# Shaping a minibinder against a gamma-glutamylcyclotransferase family protein

The target is a gamma-glutamylcyclotransferase family protein from Paenibacillus, possibly a single domain of it.

Target sequence: MDNGISLVFVYGTLLSGECNHRPYLAASKRVGGPARLAAQLWDTGHSYPAVVMDASIRDAARFVRGELYRVTRQTLTRLDELEDYYGPGAINEYERIEAEVEVEVEGEATGARHRAWVYVYVSPPPQGQRIDSGDWRSYRSEGYN

Starting binder, a 73-residue minibinder: SVEELIEQFRHLWVMLRKILRAAEARGDEDALARIRAAFDRLNDIADFDDDAEAVLDEIAELIERELGDLVDW

Backbone model:
Amino acid sequence: MDNGISLVFVYGTLLSGECNHRPYLAASKRVGGPARLAAQLWDTGHSYPAVVMDASIRDAARFVRGELYRVTRQTLTRLDELEDYYGPGAINEYERIEAEVEVEVEGEATGARHRAWVYVYVSPPPQGQRIDSGDWRSYRSEGYN
Amino acid sequence: SVEELIEQFRHLWVMLRKILRAAEARGDEDALARIRAAFDRLNDIADFDDDAEAVLDEIAELIERELGDLVDW
Repeated sequence: MDNGISLVFVYGTLLSGECNHRPYLAASKRVGGPARLAAQLWDTGHSYPAVVMDASIRDAARFVRGELYRVTRQTLTRLDELEDYYGPGAINEYERIEAEVEVEVEGEATGARHRAWVYVYVSPPPQGQRIDSGDWRSYRSEGYN
Repeated sequence: SVEELIEQFRHLWVMLRKILRAAEARGDEDALARIRAAFDRLNDIADFDDDAEAVLDEIAELIERELGDLVDW
């Protein structure tokens, strides 16, 4: 199933400048500029975020801001460990799914499209809070609202 | 070395996530608060230097002495 997909979309602690970036992605090549995914971003309440792809709470106008990286199988295995993903049907914190991701062209929503892996929650975290901007880096830096 | 600190950082983050799941399952609010504080400290690491090493060592000790018993490793 994951044959042929070597791209991963990241949106939280793996973003450039965030704490997990260097430990996991320092050797990985960034593909394009700012990327985005049509989804909701949530603060889990544990100092890290989750994308939620729950179809029952759709909002076609919401986007999660992120970055796209080309990764080796070894790096993908390390990311699975980080996200506590053990494959389909296992007990997982994050699910790893295939999604279509857009790389932003300056000021426009229509950019290059890529198929990429994304780590997601199936449903909103019960102790969490939605991040309406979809932008983890900005949310974390502001810290106060 | 920097590489050793990075490996320790990865290991501690993963361990803290497992402990978090166990603490949530047990409703252990004290453990949850300590885990959140540890993640906040890890989030603030910008460089893998002597200051980062001190933070990582403290979190490793916290896990060993106070939190590791929540999980059957």

The site on the target combines a largely nonpolar patch (C19, P23, Y24, L82), a loop running from G45 to Y48, and an acidic cluster (E83, D84, E93). The binder meets it mainly with its first and second helices. All structures and outcomes here are computed rather than measured, so real binding may differ.

Each trial alters the incumbent, the best design so far, and is compared with it. Changes always refer to binder residues.

## V2E/R17K/L42W

Q: What happens to predicted binding when the binder carries V2E/R17K/L42W?

A: It deteriorates sharply. E2 gains a salt bridge to target R22, and W42 rests against target C19. On the first helix, however, K17 lacks arginine's hydrogen bond to target Y48 and salt bridge to E83, and binder I6 leaves target R22. No single change can be blamed. The starting design stays.

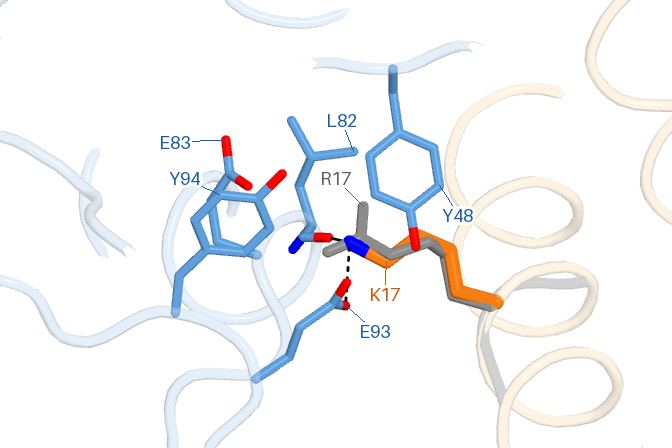
R17K near target Y48, L82, E83 and E93, with the old side chain gray, the new one orange and target residues blue. Throughout, dashed lines are the polar contacts of just the one model drawn; some don't hold up in repeat predictions, and the text doesn't count them.

## L42V

Q: What does L42V do to modelled binding?

A: It impairs it. Either residue at this second-helix position only grazes target C19. New contacts appear elsewhere, but binder F39 loses target Y48. The smaller, branched valine may shift the helix, though the contacts do not settle the cause.

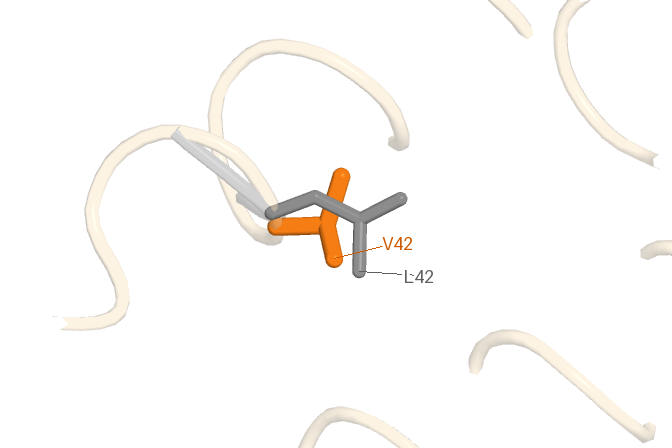
L42V, with no target residue near enough to be drawn.

## I6M/W13E/L20V

Q: Is I6M/W13E/L20V predicted to be a poorer binder than the incumbent?

A: Yes, far poorer, with no reliable placement on the target. In the incumbent, I6 lies against target R22 and P23, W13 against T13, C19, Y48 and L82, and L20 against H46 and Y48. A charge in tryptophan's largely nonpolar surroundings is a plausible cause, but it is not isolated.

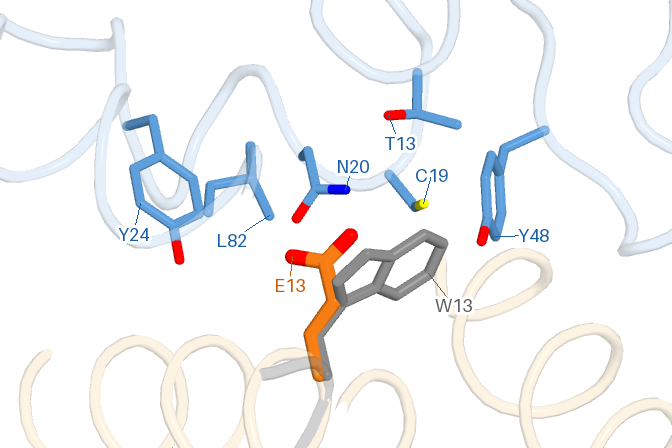
W13E laid onto the earlier pose, near target T13, C19, Y48 and L82.

## R10D/W13D/D40Q

Q: Would R10D/W13D/D40Q hurt the binder's predicted grip?

A: Yes, severely, and the binding position becomes uncertain. The changes replace R10, which meets target P23 and Y24, the W13 ring, and D40, which hydrogen-bonds to target S47. Short, charged aspartates probably cover nonpolar surface poorly.

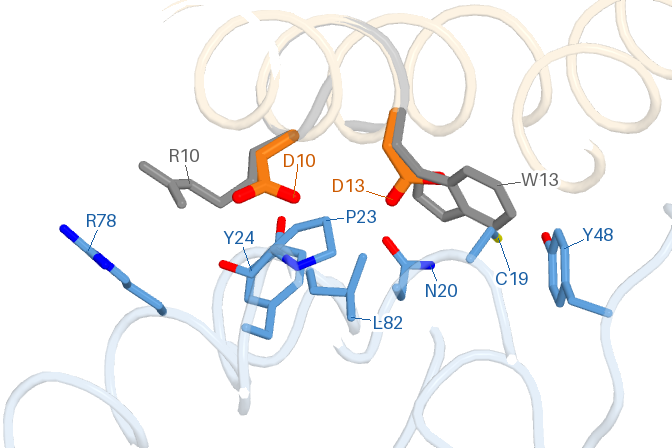
W13D and R10D laid onto the earlier pose, near target C19, P23, Y24 and L82.

## R17F

Q: How does R17F affect the modelled bound state?

A: It destabilises it. Phenylalanine touches target Y48, E83, D84, E93 and Y94, but gives up the salt bridges to E83 and E93 and the hydrogen bonds to Y48 and the L82 backbone. This acidic area seems to value a positive charge above extra packing.

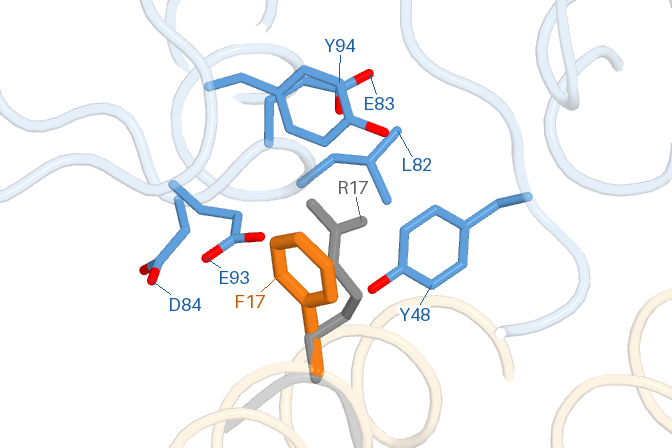
R17F among target Y48, E83, D84, E93 and Y94.

## W13H/R36Y/N43F

Q: What becomes of predicted binding with W13H/R36Y/N43F?

A: It falls steeply, leaving no dependable pose. Histidine is smaller and more polar than tryptophan. On the second helix, aromatic rings replace R36 and N43, which hydrogen-bond to the backbone of target G45 and S47 respectively. Any of these changes could be responsible.

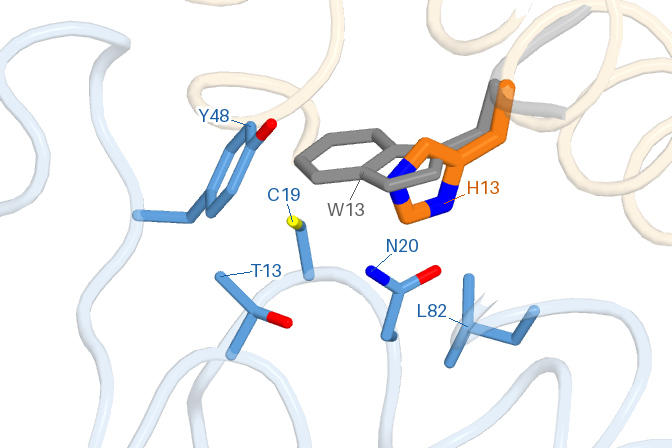
W13H laid onto the earlier pose, near target T13, C19, Y48 and L82.

## R17H/K18T/R21K

Q: What is R17H/K18T/R21K expected to do to binding?

A: It impairs it greatly. H17 hydrogen-bonds to target E93 but forms no salt bridge, and T18 loses lysine's hydrogen bond to target Y86. K21 keeps the pairing with target D84. Less positive charge facing the acidic cluster is a likely explanation.

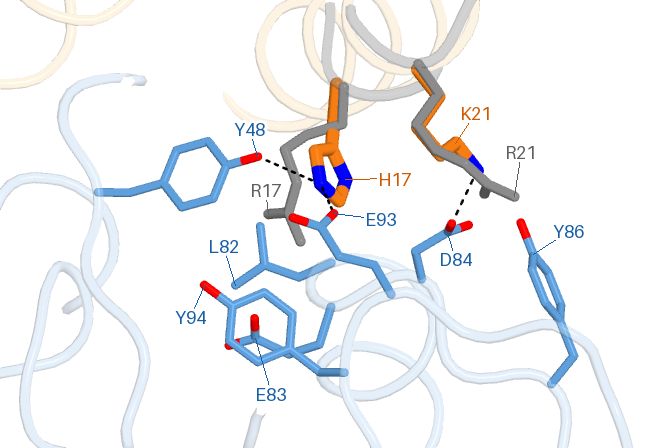
R17H and R21K near target Y48, E83, D84 and E93.

## F9L/L20F/R21K

Q: Is F9L/L20F/R21K a poorer binder in the model?

A: Yes, much poorer. L9 only brushes target C19, N20 and P23, which the phenylalanine ring covers. F20 keeps target H46 but loses Y48, and binder R10 and F48 each give up an interaction with target P23. New salt bridges, including one from K21 to target E93, apparently cannot make up for the lost packing.

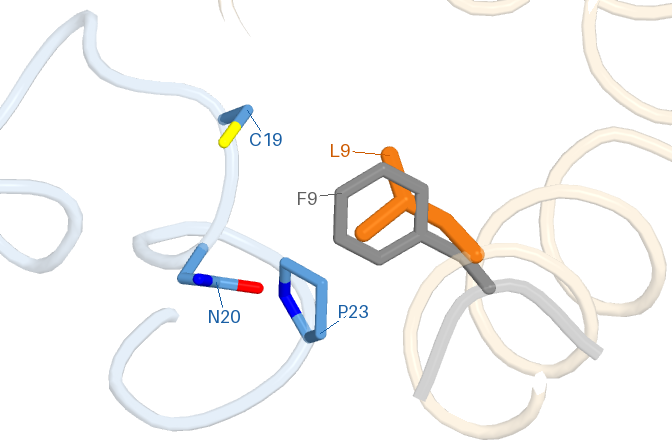
F9L beside target C19, N20 and P23.

## R10N

Q: Would R10N weaken the predicted grip?

A: Yes, markedly. Asparagine removes a positive charge from beside target R78, which might seem helpful. Yet it touches only Y24, losing both the packing against P23 and the hydrogen bond to its backbone. This position probably needs a longer side chain.

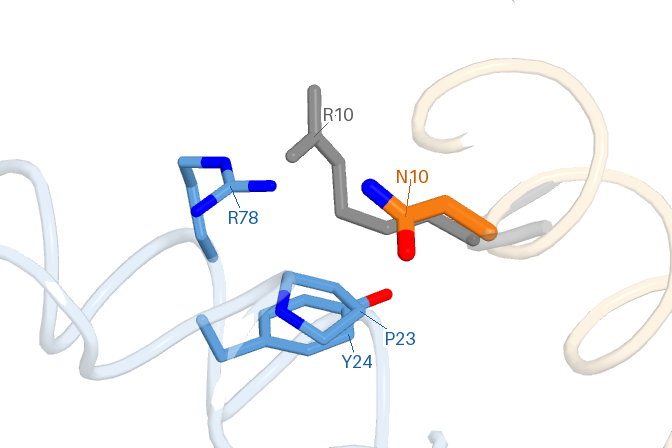
R10N near target P23, Y24 and R78.

## R10M/W13Y/F39L

Q: How would you characterise the impact of R10M/W13Y/F39L on the bound state?

A: It is predicted to be stabilised. M10 lies along target P23, Y24 and R78, offering reach without charge repulsion, although the backbone hydrogen bond is gone. Y13 keeps target C19 and L82 while releasing T13 and Y48, and L39 retains Y48. Binder V14 and N43 newly meet target L82 and C19 respectively. The credit is shared, and all three changes enter the incumbent.

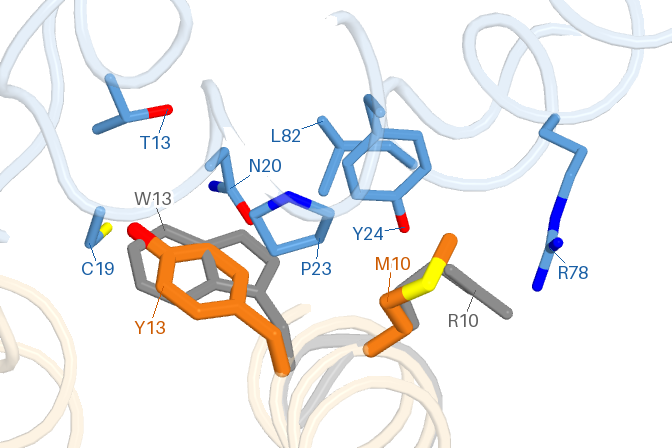
W13Y and R10M near target C19, P23, Y24, R78 and L82.

## E24R

Q: What happens to computed binding when the binder carries E24R?

A: It stays about level. This first-helix position trades a hydrogen bond to target H46 for packing against it and a salt bridge to target E93. The exchange seems even, and the incumbent keeps E24.

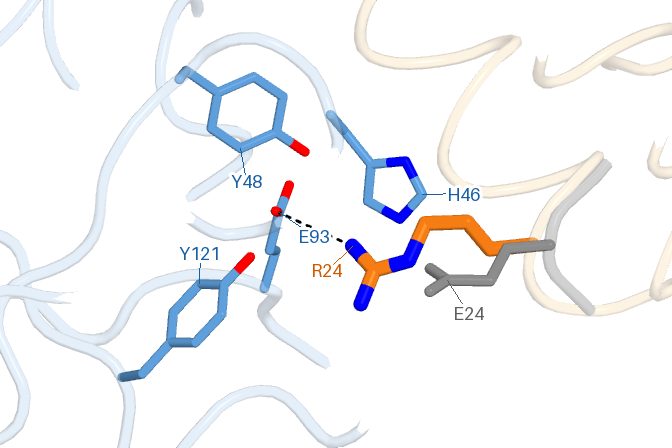
E24R near target H46, Y48 and E93.

## Y13D

Q: What does Y13D do to predicted binding?

A: It impairs it severely, and the binder cannot be placed with confidence. A small charged group replaces the ring lying against target C19 and L82. Made alone, this change supports the inference that position 13 needs a large, mostly nonpolar side chain.

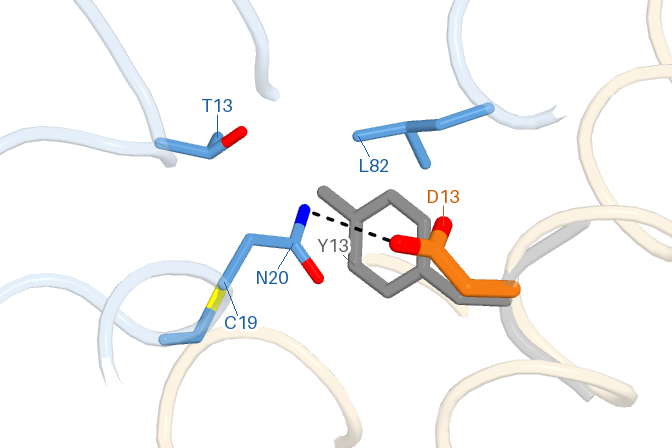
Y13D near target T13, C19, N20 and L82.

## L20D/R21S/R36K

Q: Is L20D/R21S/R36K expected to bind more poorly than the incumbent?

A: Yes, it is a poorer binder in the model. D20 gains hydrogen bonds to target H46 and Y48, but S21 loses the salt bridge to D84. K36 bonds to target S47 while dropping arginine's links to G45, H46 and Q127. These losses may outweigh the gains.

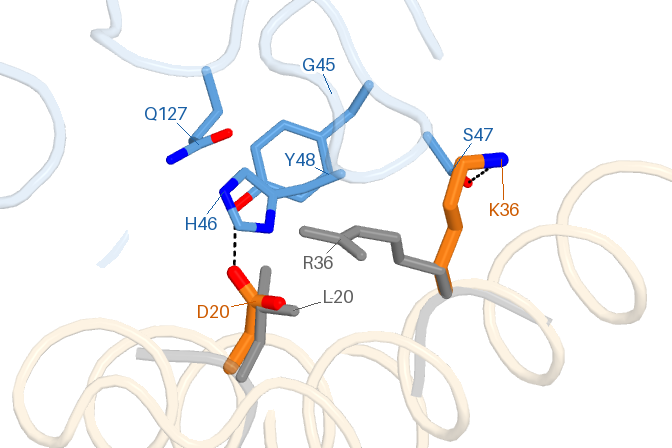
R36K and L20D near target G45, H46, S47, Y48 and Q127.

## R17K/R21L/L39F

Q: Would R17K/R21L/L39F hurt the modelled grip?

A: No, it should hold steady. K17 keeps the salt bridges to target E83 and E93, and F39 meets Y48 as leucine does. L21 still lies against target D84 and E93, without a salt bridge. In this combination, lysine serves at 17 and the charge at 21 appears dispensable. The incumbent stays.

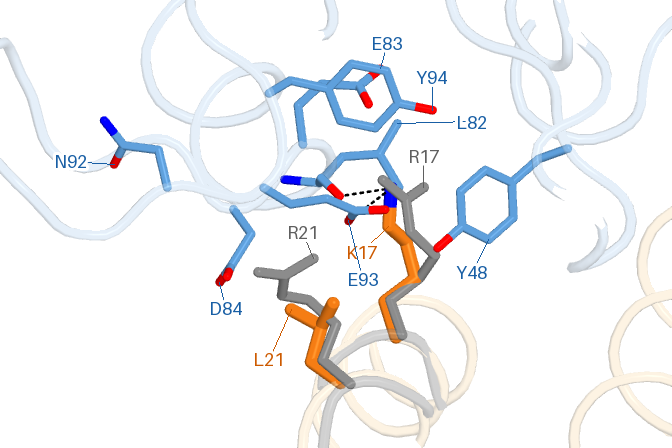
R17K and R21L near target L82, E83, D84 and E93.

## L20T

Q: What is the impact of L20T on the predicted bound state?

A: It is stabilised. Threonine keeps target H46 but no longer touches Y48, and binder R36 loses a hydrogen bond to H46. The contacts do not explain the gain, though a small neutral residue may sit more easily beside this loop. T20 joins the incumbent.

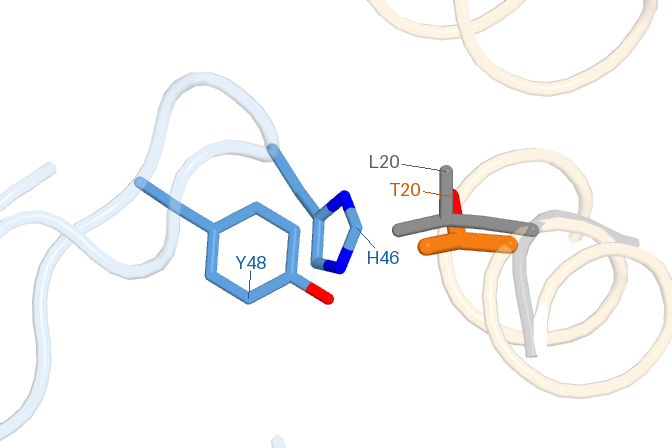
L20T beside target H46 and Y48.

## T20D

Q: How does binding respond to T20D?

A: It is predicted to deteriorate. Aspartate adds a hydrogen bond to target H46, while binder E24 stops resting against that residue. Shielding a charge from water may cost more than the new bond returns.

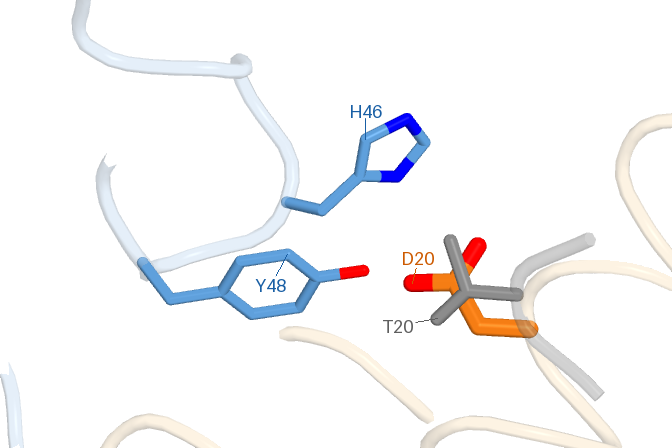
T20D beside target H46 and Y48.

## F9V/R36S/N43M

Q: What does F9V/R36S/N43M do to computed binding?

A: It impairs it heavily, and no trustworthy pose emerges. Valine removes the ring covering target C19, N20 and P23. Serine shortens a side chain resting on target H46, and methionine cannot reproduce N43's hydrogen bond to the target S47 backbone. Their separate effects are unknown.

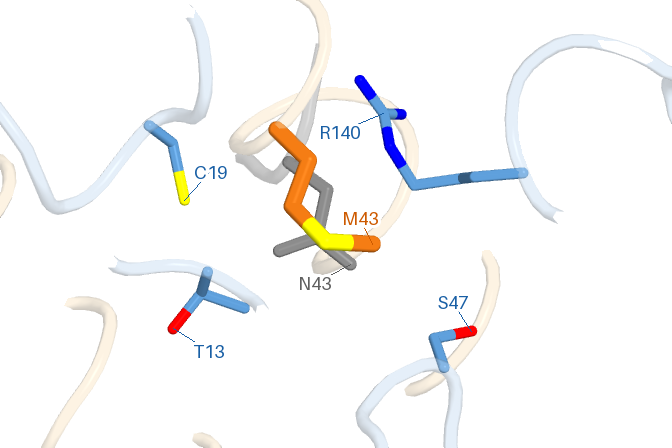
N43M near target T13, C19, S47 and R140.

## E7D

Q: Is E7D a poorer binder than the incumbent?

A: No, it is predicted to be about equivalent. Neither acid makes a lasting contact with the target from this first-helix position, so the shortening probably matters little. E7 stays.

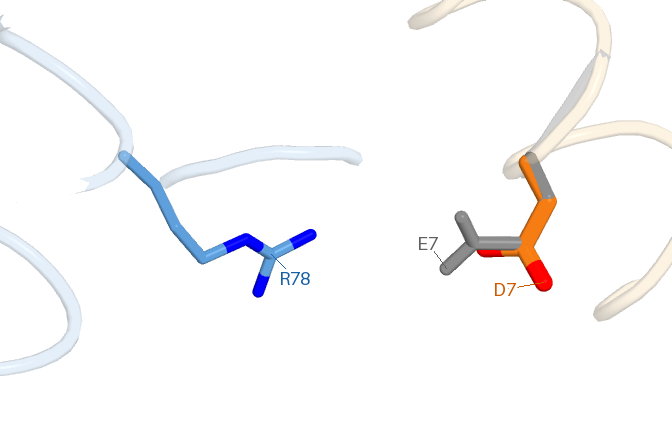
E7D near target R78.

## I6F/M10L/R21K

Q: Would I6F/M10L/R21K loosen the predicted grip?

A: Yes, drastically, with no well-defined pose. I6 and M10 both lie against target P23, where a bulky ring and a shorter, branched chain may fit badly. K21 keeps the charge that pairs with target D84, but R21K is never tried alone, so it cannot be cleared.

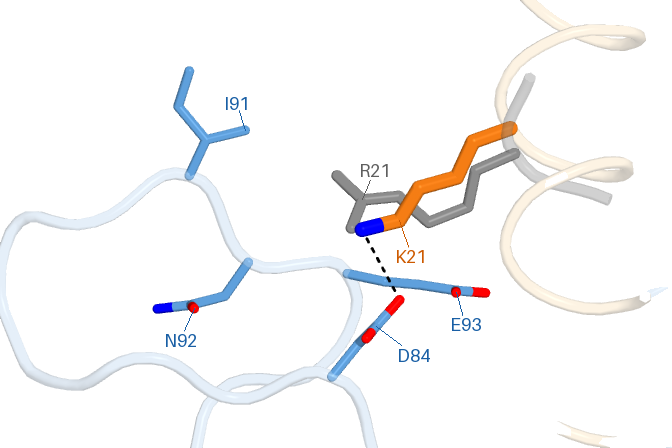
R21K near target D84, I91, N92 and E93.

## The overall best design

The best design carries R10M/W13Y/L20T/F39L. It is predicted to bind better than the start, with a confidently modelled interface.

Final sequence: SVEELIEQFMHLYVMLRKITRAAEARGDEDALARIRAALDRLNDIADFDDDAEAVLDEIAELIERELGDLVDW

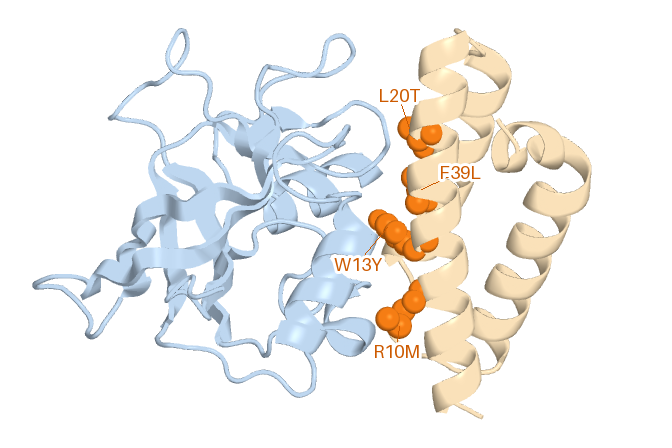
The final complex, with the target pale blue, the binder pale orange and the changed side chains as orange spheres.

## What this target wants from a binder

The predictions favor broad, mostly nonpolar coverage of target C19, P23, Y24 and L82. That means a large aromatic residue at binder position 13, tyrosine or tryptophan, and a long side chain at 10, with methionine in the best design. Binder I6, F9, V14 and F48 complete this surface.

At the target's acidic cluster, they favor a positive charge at binder position 17, supported by K18. Position 21 can be arginine or, in one combination, leucine. Beside the target's H46 loop, they favor threonine at 20 and accept leucine or phenylalanine at 39. Binder R36, D40 and N43 hydrogen-bond to target S47 and seem worth keeping, although they are only ever changed alongside other residues. Positions 7 and 24 tolerate the changes tried.

The predictions disfavor acids at 13 and 20, short polar residues at 10, phenylalanine at 17 and valine at 42. An added hydrogen bond or salt bridge does not by itself promise better modelled binding.